# Fitting a nanobody to the strands and loops of an alanine racemase domain

A protein surface built from strands and loops poses a mixed chemical problem: a binder must cover hydrophobic side chains while giving nearby charges and backbone groups a partner or access to water. The site studied here belonged to a bacterial alanine racemase C-terminal domain-containing protein, and the binder was a nanobody of 121 residues. All structures and outcomes were computed, so they describe the predicted quality of an interface and rest on no experiment.

Target sequence: MNFKGQIIQIRDLPDNTPVSYGRTYFTKGTQRIAVLSAGYGDGLPRSMSNRGKVLIQGKRVDIVGRVCMNMTMCDVSGVRDAMPGSEVVFLGSQGKETITGDDVASWTETISYEIFCSLGVGKRKEYVG

Starting nanobody: QVQLVESGGGSVQAGGSLRLSCAASGVTISNLPMGWFRQAPGKQREFVAAIMVRRNRIYYADSVKGRFTITRDNAKNTMYLQMDSLKPEDTAVYYCNAGRDPGYSTIYIYWGQGTQVTVSS

The two are predicted to dock like this:
């Protein structure tokens, strides 16, 4: 099973610049941020936000910021030849690297578990607090 | 509201030239990354050319290098794609895009509706 897209845009963002909605990620030093052609409307789990990875030029690359409906951002600072049009693998193989369904499940389950715990604390406040 | 409108498409014989325009409204393009993508029938959308915030950072797909030139006219708020030495393989719908104003914390990509280019042998 493969899920692929491409880089639409790359931007060099200065230190401490928020990426995507909600200010959940800020750049650490100058970072090269790529905008990718897929989001949760294409089937990418929203819980990959700030935790998941993609493959670009055979390397695992971190998703940074919230996954949007039609796009996702990632840090390509370590991928010198990345450019608009470069292939992005969200699920499957590229070169020697692979992102498996288990990889995606581990990233999303961790986020889901933490969200579930947070929602549980909120409801328990009416009872315990 | 931000709007990108492509124009300048049409039919031309192989070896001919066309100039595509991408006129922007609702946003000033001088500080935005912009680009051109194309999609032929039955194929995935393909990168063509991009111009970054600084004018001297321009990218081209290998298939169009030396034949296509991307430029930006800030006074007209319009980006252009000059296409010379056109080949039948260049036949596609061409879409322009633009990134969000650098002053925003969220990166958005706006797309135009596309303009058809047909190159006959």
């Amino acid at each position: 099973m493969n899920f692929k897209g491409q880089i639409i845009q790359i931007r060099d963002l200065p230190d401490n610049t928020p990426v995507s909605y909600g200010r959940t990620y800020f750049t650490k030093g100058t970072q090269r941020i790529a905008v990718l052609s897929a989001g949760y409307g294409d089937g990418l789990p929203r819980s990959m936000s700030n935790r998941g990875k993609v493959l670009i030029q055979g390397k695992r690359v971190d998703i940074v910021g919230r996954v949007c409906m039609n796009m996702t951002m990632c840090d390509v600072s370590g991928v010198r030849d990345a450019m608009p049009g470069s292939e992005v693998v969200f699920l499957g193989s590229q070169g020697k690297e692979t992102i498996t369904g288990d990889d995606v499940a581990s990233w999303t389950e961790t986020i889901s578990y933490e969200i579930f715990c947070s929602l549980g604390v909120g409801k328990r406040k009416e009872y315990v607090g | 509201q931000v709007q990108l409108v492509e124009s300048g498409g049409g039919s031309v014989q192989a070896g001919g030239s066309l100039r595509l325009s991408c006129a922007a409204s609702g946003v000033t393009i001088s500080n935005l990354p912009m680009g051109w993508f194309r999609q032929a029938p039955g194929k995935q959308r393909e990168f063509v050319a991009a111009i970054m915030v600084r004018r001297n950072r321009i990218y081209y797909a290998d298939s169009v290098k030396g034949r296509f030139t991307i430029t930006r006219d800030n006074a007209k708020n319009t980006m252009y794609l000059q296409m010379d030495s056109l080949k039948p393989e260049d036949t596609a719908v061409y879409y322009c895009n633009a990134g969000r104003d650098p002053g925003y914390s969220t990166i958005y990509i706006y797309w135009g509706q596309g303009t058809q280019v047909t190159v006959s042998s």

Residues are numbered sequentially along each chain, without an antibody numbering scheme. In the starting model, the nanobody's framework lay against target Gln6, Ile8 and the stretch from Met83 to Gly85. Its binding loops also took part: CDR1 met target Gln9 and Arg11, CDR2 reached Asp12, Met83 and Pro84, and CDR3 lay along Ile8, Gln9, Arg11 and Val35. Each variant carried one swap in the nanobody and was compared with the template, the best design up to that point.

## CDR3 and CDR2 across the site

The swap of glycine 99 to leucine, in CDR3, made predicted affinity fall sharply. Gly99 had only grazed target Gln9, and with leucine the complex had no reliable modelled arrangement. The glycine may have lain too close to the target strand to leave room for a branched side chain.

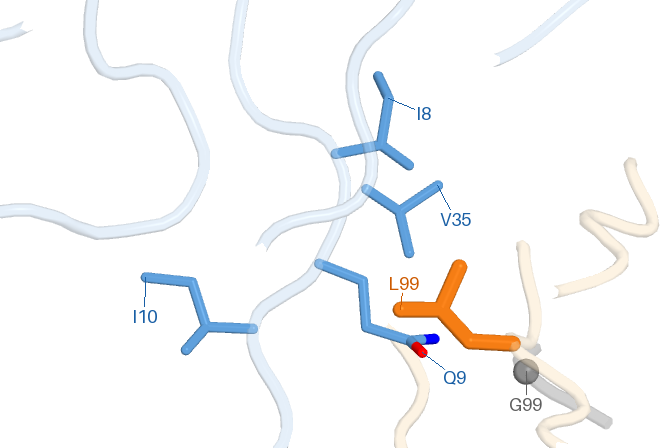
Glycine 99 to leucine, laid onto the template's pose near target Ile8, Gln9, Ile10 and Val35, with the old side chain gray, the new one orange and target residues blue. Dashes in these pictures mark polar contacts in a single prediction; a bond that most other predictions lack is treated as absent in the text.

When tyrosine 104 was changed to tryptophan, computed binding went down. This CDR3 tyrosine had no consistent contact with the target, whereas the larger ring rested on target Pro18. Aromatic rings often pair well with proline, so the new contact does not explain the loss.

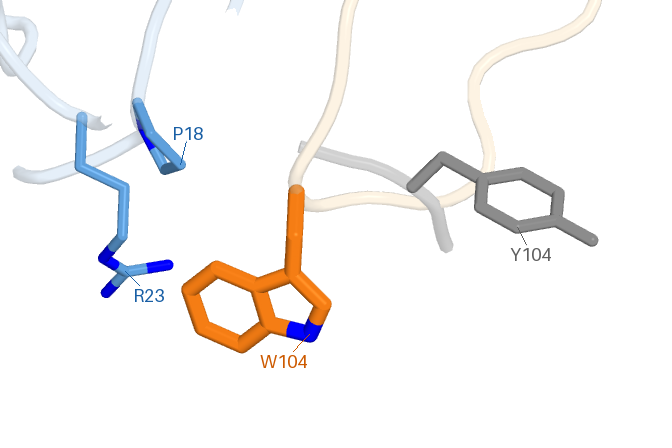
Tyrosine 104 to tryptophan, with target Pro18 and Arg23.

With arginine 100 changed to glycine, also in CDR3, predicted affinity rose. Both residues made a backbone hydrogen bond to target Arg11, so that bond did not require the arginine side chain. Removing it may have eased crowding or repulsion beside the target's own positive charge. This variant became the template.

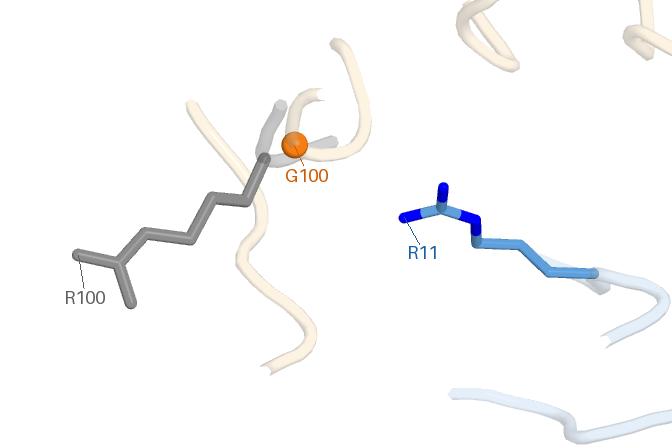
Arginine 100 to glycine, with target Arg11.

The variant changing alanine 50 to leucine came out far behind in the prediction. Ala50, in CDR2, had sat against target Pro84, and the leucine variant could not be placed with confidence. A methyl group probably filled the available space already.

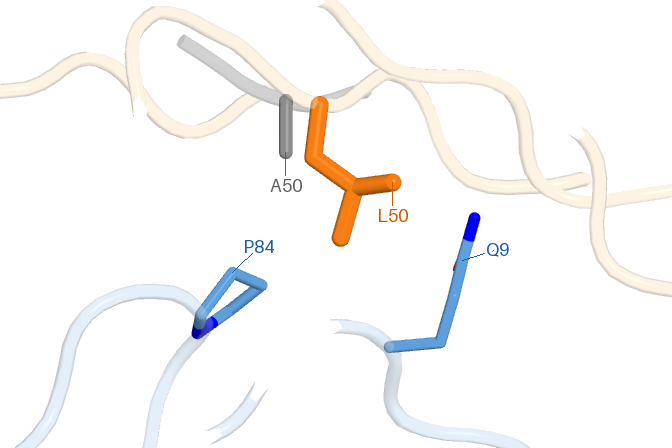
Alanine 50 to leucine, with target Gln9 and Pro84.

## CDR3 along the target's strand and loop

Computed binding went up on changing serine 105 to isoleucine. The serine had made no lasting contact, while isoleucine brushed target Pro18, Ser20 and Tyr21. A hydrophobic side chain could suit the proline and tyrosine, although such light contacts leave open an effect on the shape of CDR3. The template now carried both Gly100 and Ile105.

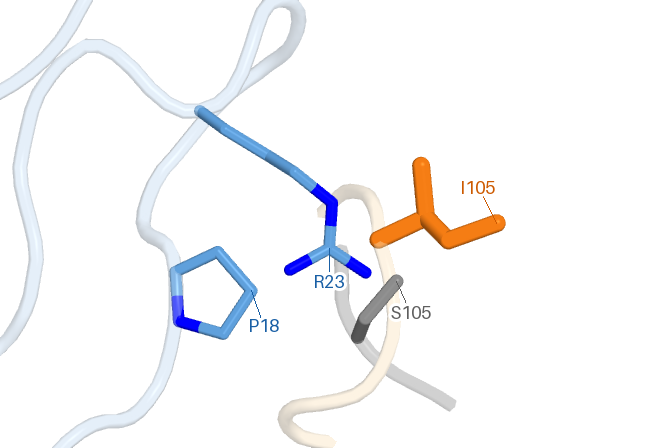
Serine 105 to isoleucine, with target Pro18 and Arg23.

Changing glycine 99 to phenylalanine put the variant far behind in the prediction. In this template the glycine lightly touched target Gln9 and Arg11, and the ring left no dependable model of the complex. As with leucine, lack of room was a likely cause.

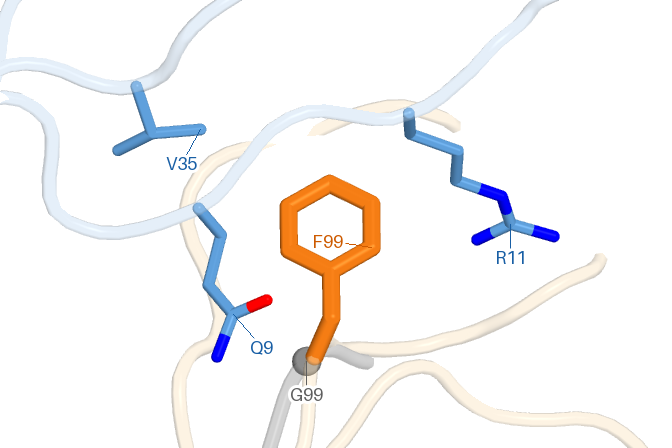
Glycine 99 to phenylalanine, with target Gln9, Arg11 and Val35.

For glycine 100 to proline, predicted affinity fell steeply. The glycine's backbone had been hydrogen-bonded to target Arg11, but the variant found no convincing placement. Proline lacks an amide hydrogen and restricts backbone angles, either of which could have disturbed that pairing.

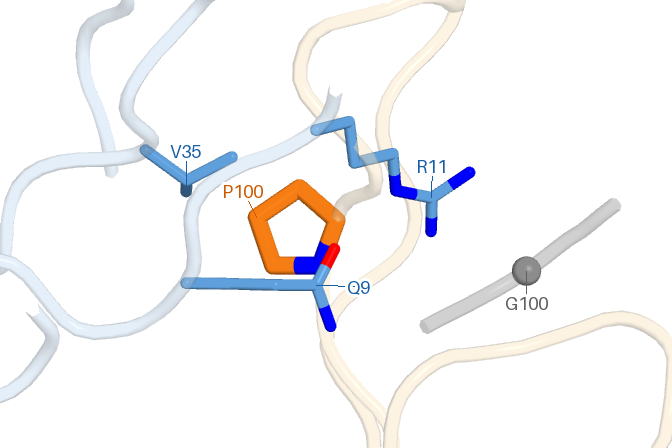
Glycine 100 to proline, laid onto the template's pose near target Gln9, Arg11 and Val35.

The swap of glycine 103 to leucine sent computed binding far down. Leucine merely skimmed target Pro18, as glycine had, and the backbone hydrogen bond from nanobody Gly100 to target Arg11 disappeared. The loop may have needed glycine's flexibility at 103 to position its backbone a few residues away.

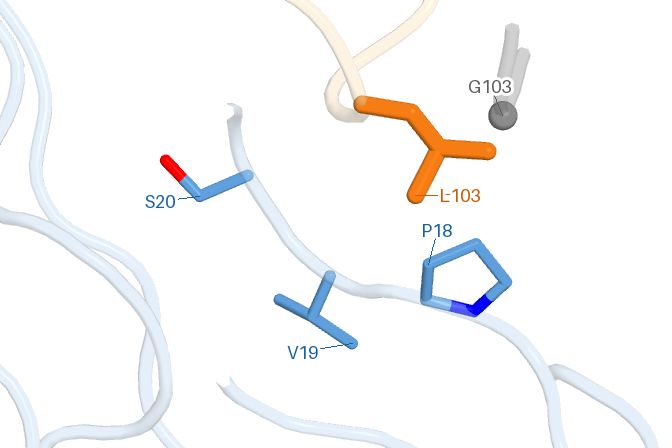
Glycine 103 to leucine near target Pro18, Val19 and Ser20, with the old binder laid onto the new pose.

## Around target Arg11, Asp12 and Pro84

With arginine 54 changed to tyrosine, in CDR2, predicted affinity fell a long way. Arg54 had lain against target Asp12 and formed a salt bridge with it, whereas tyrosine kept no regular contact with the target. A neutral ring could not supply the complementary charge, which probably accounted for the loss.

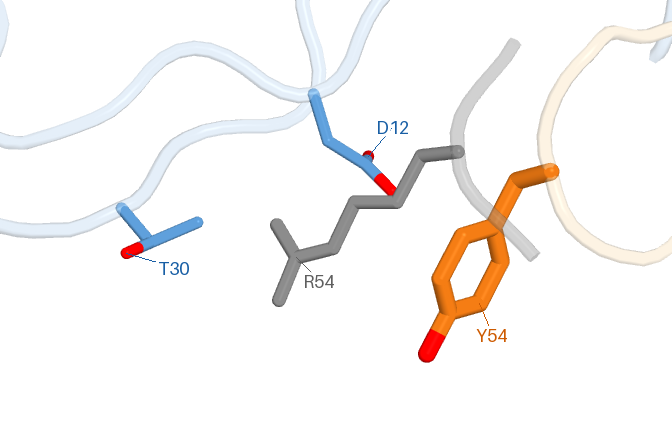
Arginine 54 to tyrosine, with target Asp12 and Thr30.

Changing glycine 100 to lysine drove computed binding down sharply. In place of the backbone pairing with target Arg11, the calculation gave no trustworthy complex. Like the original arginine, lysine brought a long, positive side chain to a position beside a positive target residue, a plausible source of strain.

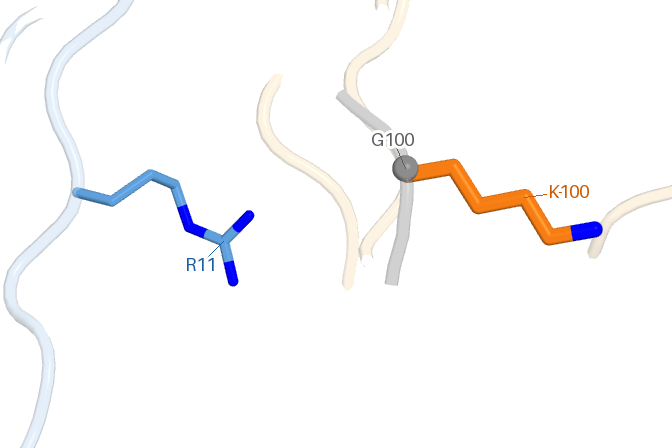
Glycine 100 to lysine, with target Arg11.

The variant changing tyrosine 59 to valine came out behind in the prediction. This CDR2 tyrosine had covered target Met83 and Pro84, while valine reached only Met83. The shorter side chain remained hydrophobic but apparently lacked the breadth to span the patch.

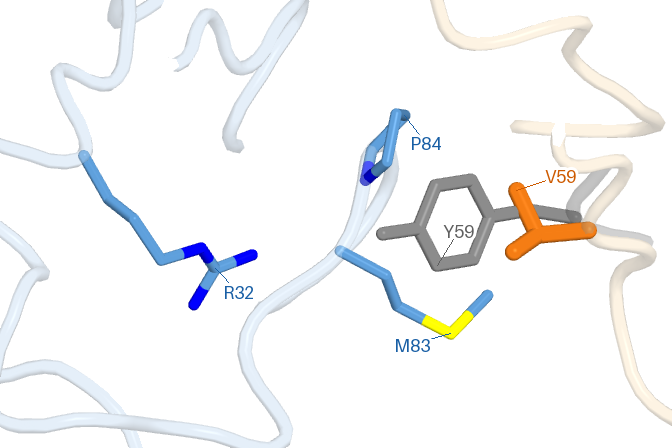
Tyrosine 59 to valine, with target Arg32, Met83 and Pro84.

When aspartate 101 was changed to tryptophan, in CDR3, predicted affinity fell greatly. Asp101 had made only glancing contact with target Arg11, and the variant had no well-defined position on the target. The swap both removed a negative charge near that arginine and added bulk, and the two effects could not be separated.

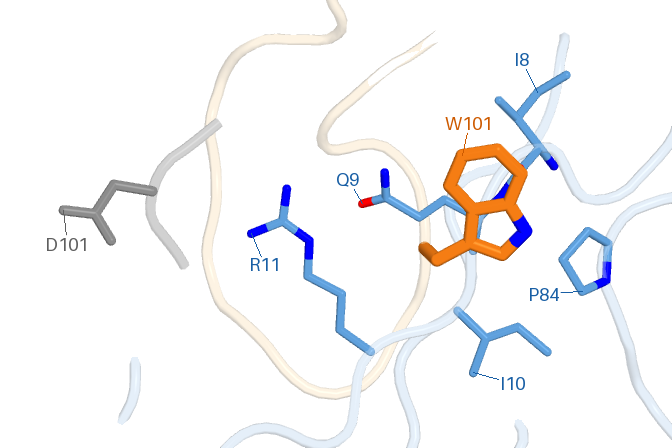
Aspartate 101 to tryptophan, laid onto the template's pose near target Gln9, Ile10, Arg11 and Pro84.

## The middle and base of CDR3

The swap of glycine 103 to phenylalanine came out far behind in the prediction. Glycine's faint contact with target Pro18 gave way to a complex that could not be modelled reliably. Together with the leucine result, this suggested that the loop needed a small or flexible residue here.

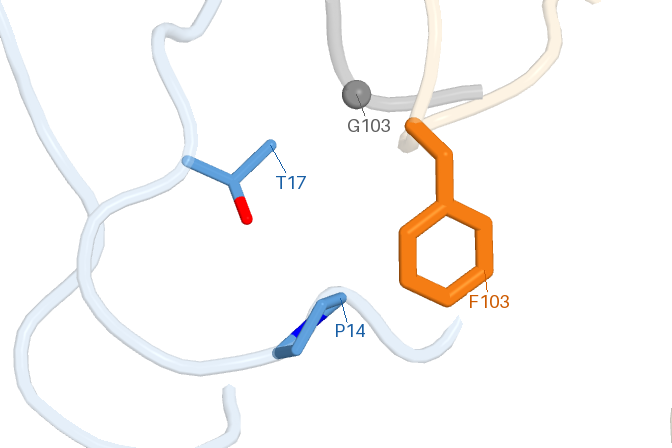
Glycine 103 to phenylalanine, laid onto the template's pose near target Pro14 and Thr17.

Computed binding went down steeply for isoleucine 109 to leucine. Ile109 had nestled against target Ile8, Gln9 and Val35, but its isomer yielded no credible placement. Since the two are alike in size and hydrophobicity, the position of the branch probably mattered, either for packing or for keeping the backbone extended.

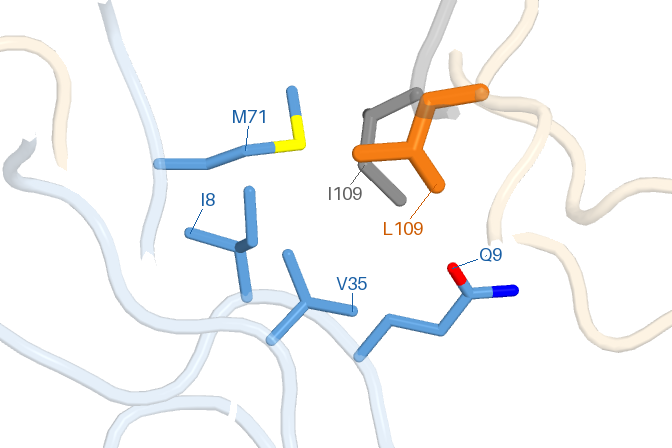
Isoleucine 109 to leucine, with target Ile8, Gln9, Val35 and Met71.

With glycine 99 changed to arginine, predicted affinity fell heavily. The glycine had just reached target Gln9 and Arg11, and the variant's position on the target was uncertain. Aliphatic, aromatic and charged replacements had now behaved alike, pointing to size or backbone geometry as the shared cause.

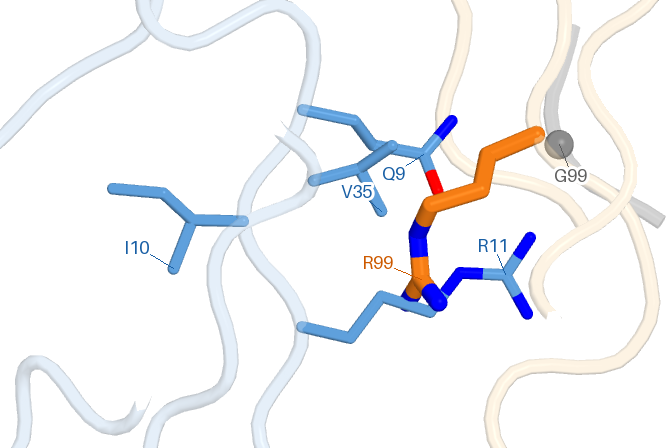
Glycine 99 to arginine, laid onto the template's pose near target Gln9, Ile10, Arg11 and Val35.

Changing asparagine 97 to phenylalanine, at the base of CDR3, sent computed binding far down. Asn97 had lightly touched target Ile8, and the variant produced no dependable complex. A ring can pack well on isoleucine, but nanobody Phe37, Ile109 and Trp111 already surrounded this one and may have left no space.

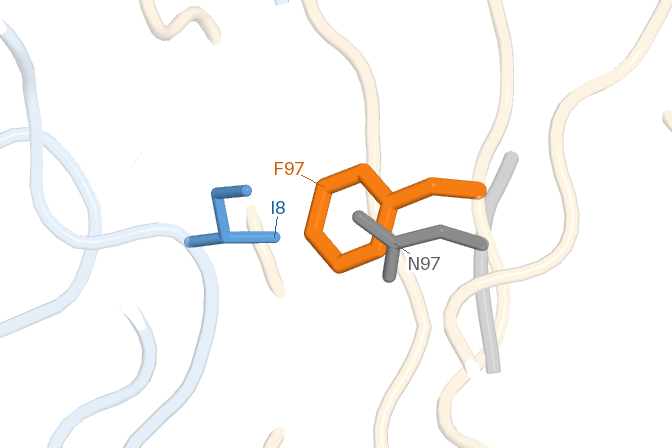
Asparagine 97 to phenylalanine, with target Ile8.

For tyrosine 104 to phenylalanine, predicted affinity stayed about level. In this template the tyrosine grazed target Arg23. Phenylalanine instead rested on target Pro18 and made a backbone hydrogen bond to Arg11, while nanobody Gly100 lost its bond to that residue. Gains and losses may have cancelled, and the template kept its tyrosine.

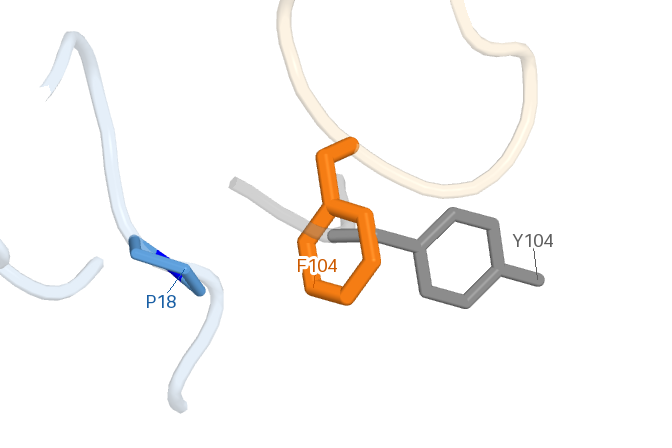
Tyrosine 104 to phenylalanine, with target Pro18.

The variant changing glycine 100 to arginine came out far behind in the prediction. The glycine had paired with target Arg11 through its backbone, and restoring the original residue left no reliable complex. The direction agreed with the earlier swaps at 100. Arginine had allowed that bond in the starting design, however, so its cost may have depended on the rest of the loop, which now included Ile105.

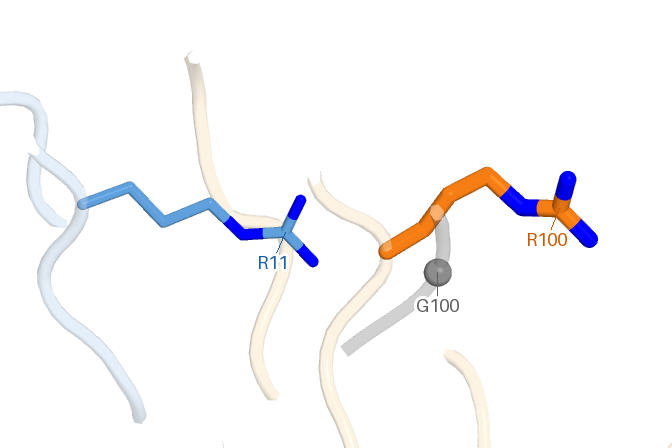
Glycine 100 to arginine, with target Arg11.

## What this target wants from a binder

The best design carried two swaps, arginine 100 to glycine and serine 105 to isoleucine. It came out far ahead of the starting nanobody in the prediction, and its interface was modelled with moderate confidence.

Final nanobody: QVQLVESGGGSVQAGGSLRLSCAASGVTISNLPMGWFRQAPGKQREFVAAIMVRRNRIYYADSVKGRFTITRDNAKNTMYLQMDSLKPEDTAVYYCNAGGDPGYITIYIYWGQGTQVTVSS

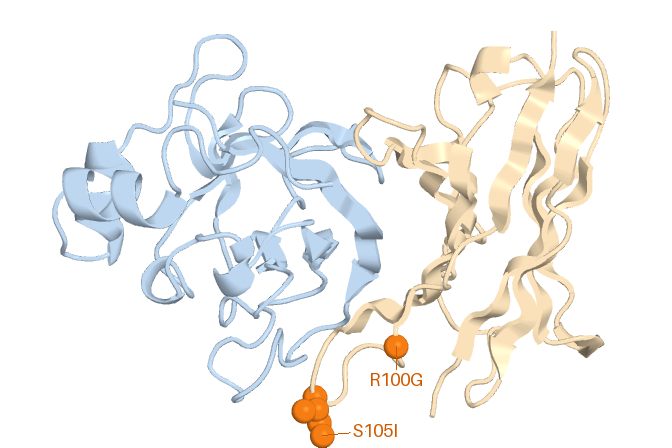
The whole final complex, with the target pale blue, the nanobody pale orange and the side chains that differ from the start as orange spheres.

The predictions favored close hydrophobic packing on two target patches. Around Ile8 and Val35, the nanobody needed isoleucine at 109, with Phe37 and Trp111 also covering Ile8. At Met83 and Pro84, a broad aromatic residue at 59 and a small one at 50 were preferred, alongside nanobody Phe47. The chief polar preferences were a positive side chain at 54 for target Asp12 and a CDR3 backbone able to hydrogen-bond to target Arg11.

Other contacts in the final model were never tested by a swap. Nanobody Pro33 lay on target Gln9 and Arg11, Gln44 on Tyr127, Met52 on Ile10 and Tyr108 on Met71, while the backbone of nanobody Arg45 bonded to target Gln6.

Within CDR3, the predictions favored glycine at 99, 100 and 103, isoleucine over serine at 105, and tyrosine or phenylalanine at 104. They argued against large side chains at 50, 97, 99, 101 and 103, against proline or a positive charge at 100, and against tryptophan at 104. A position that only grazed this target was often a poor place to add bulk.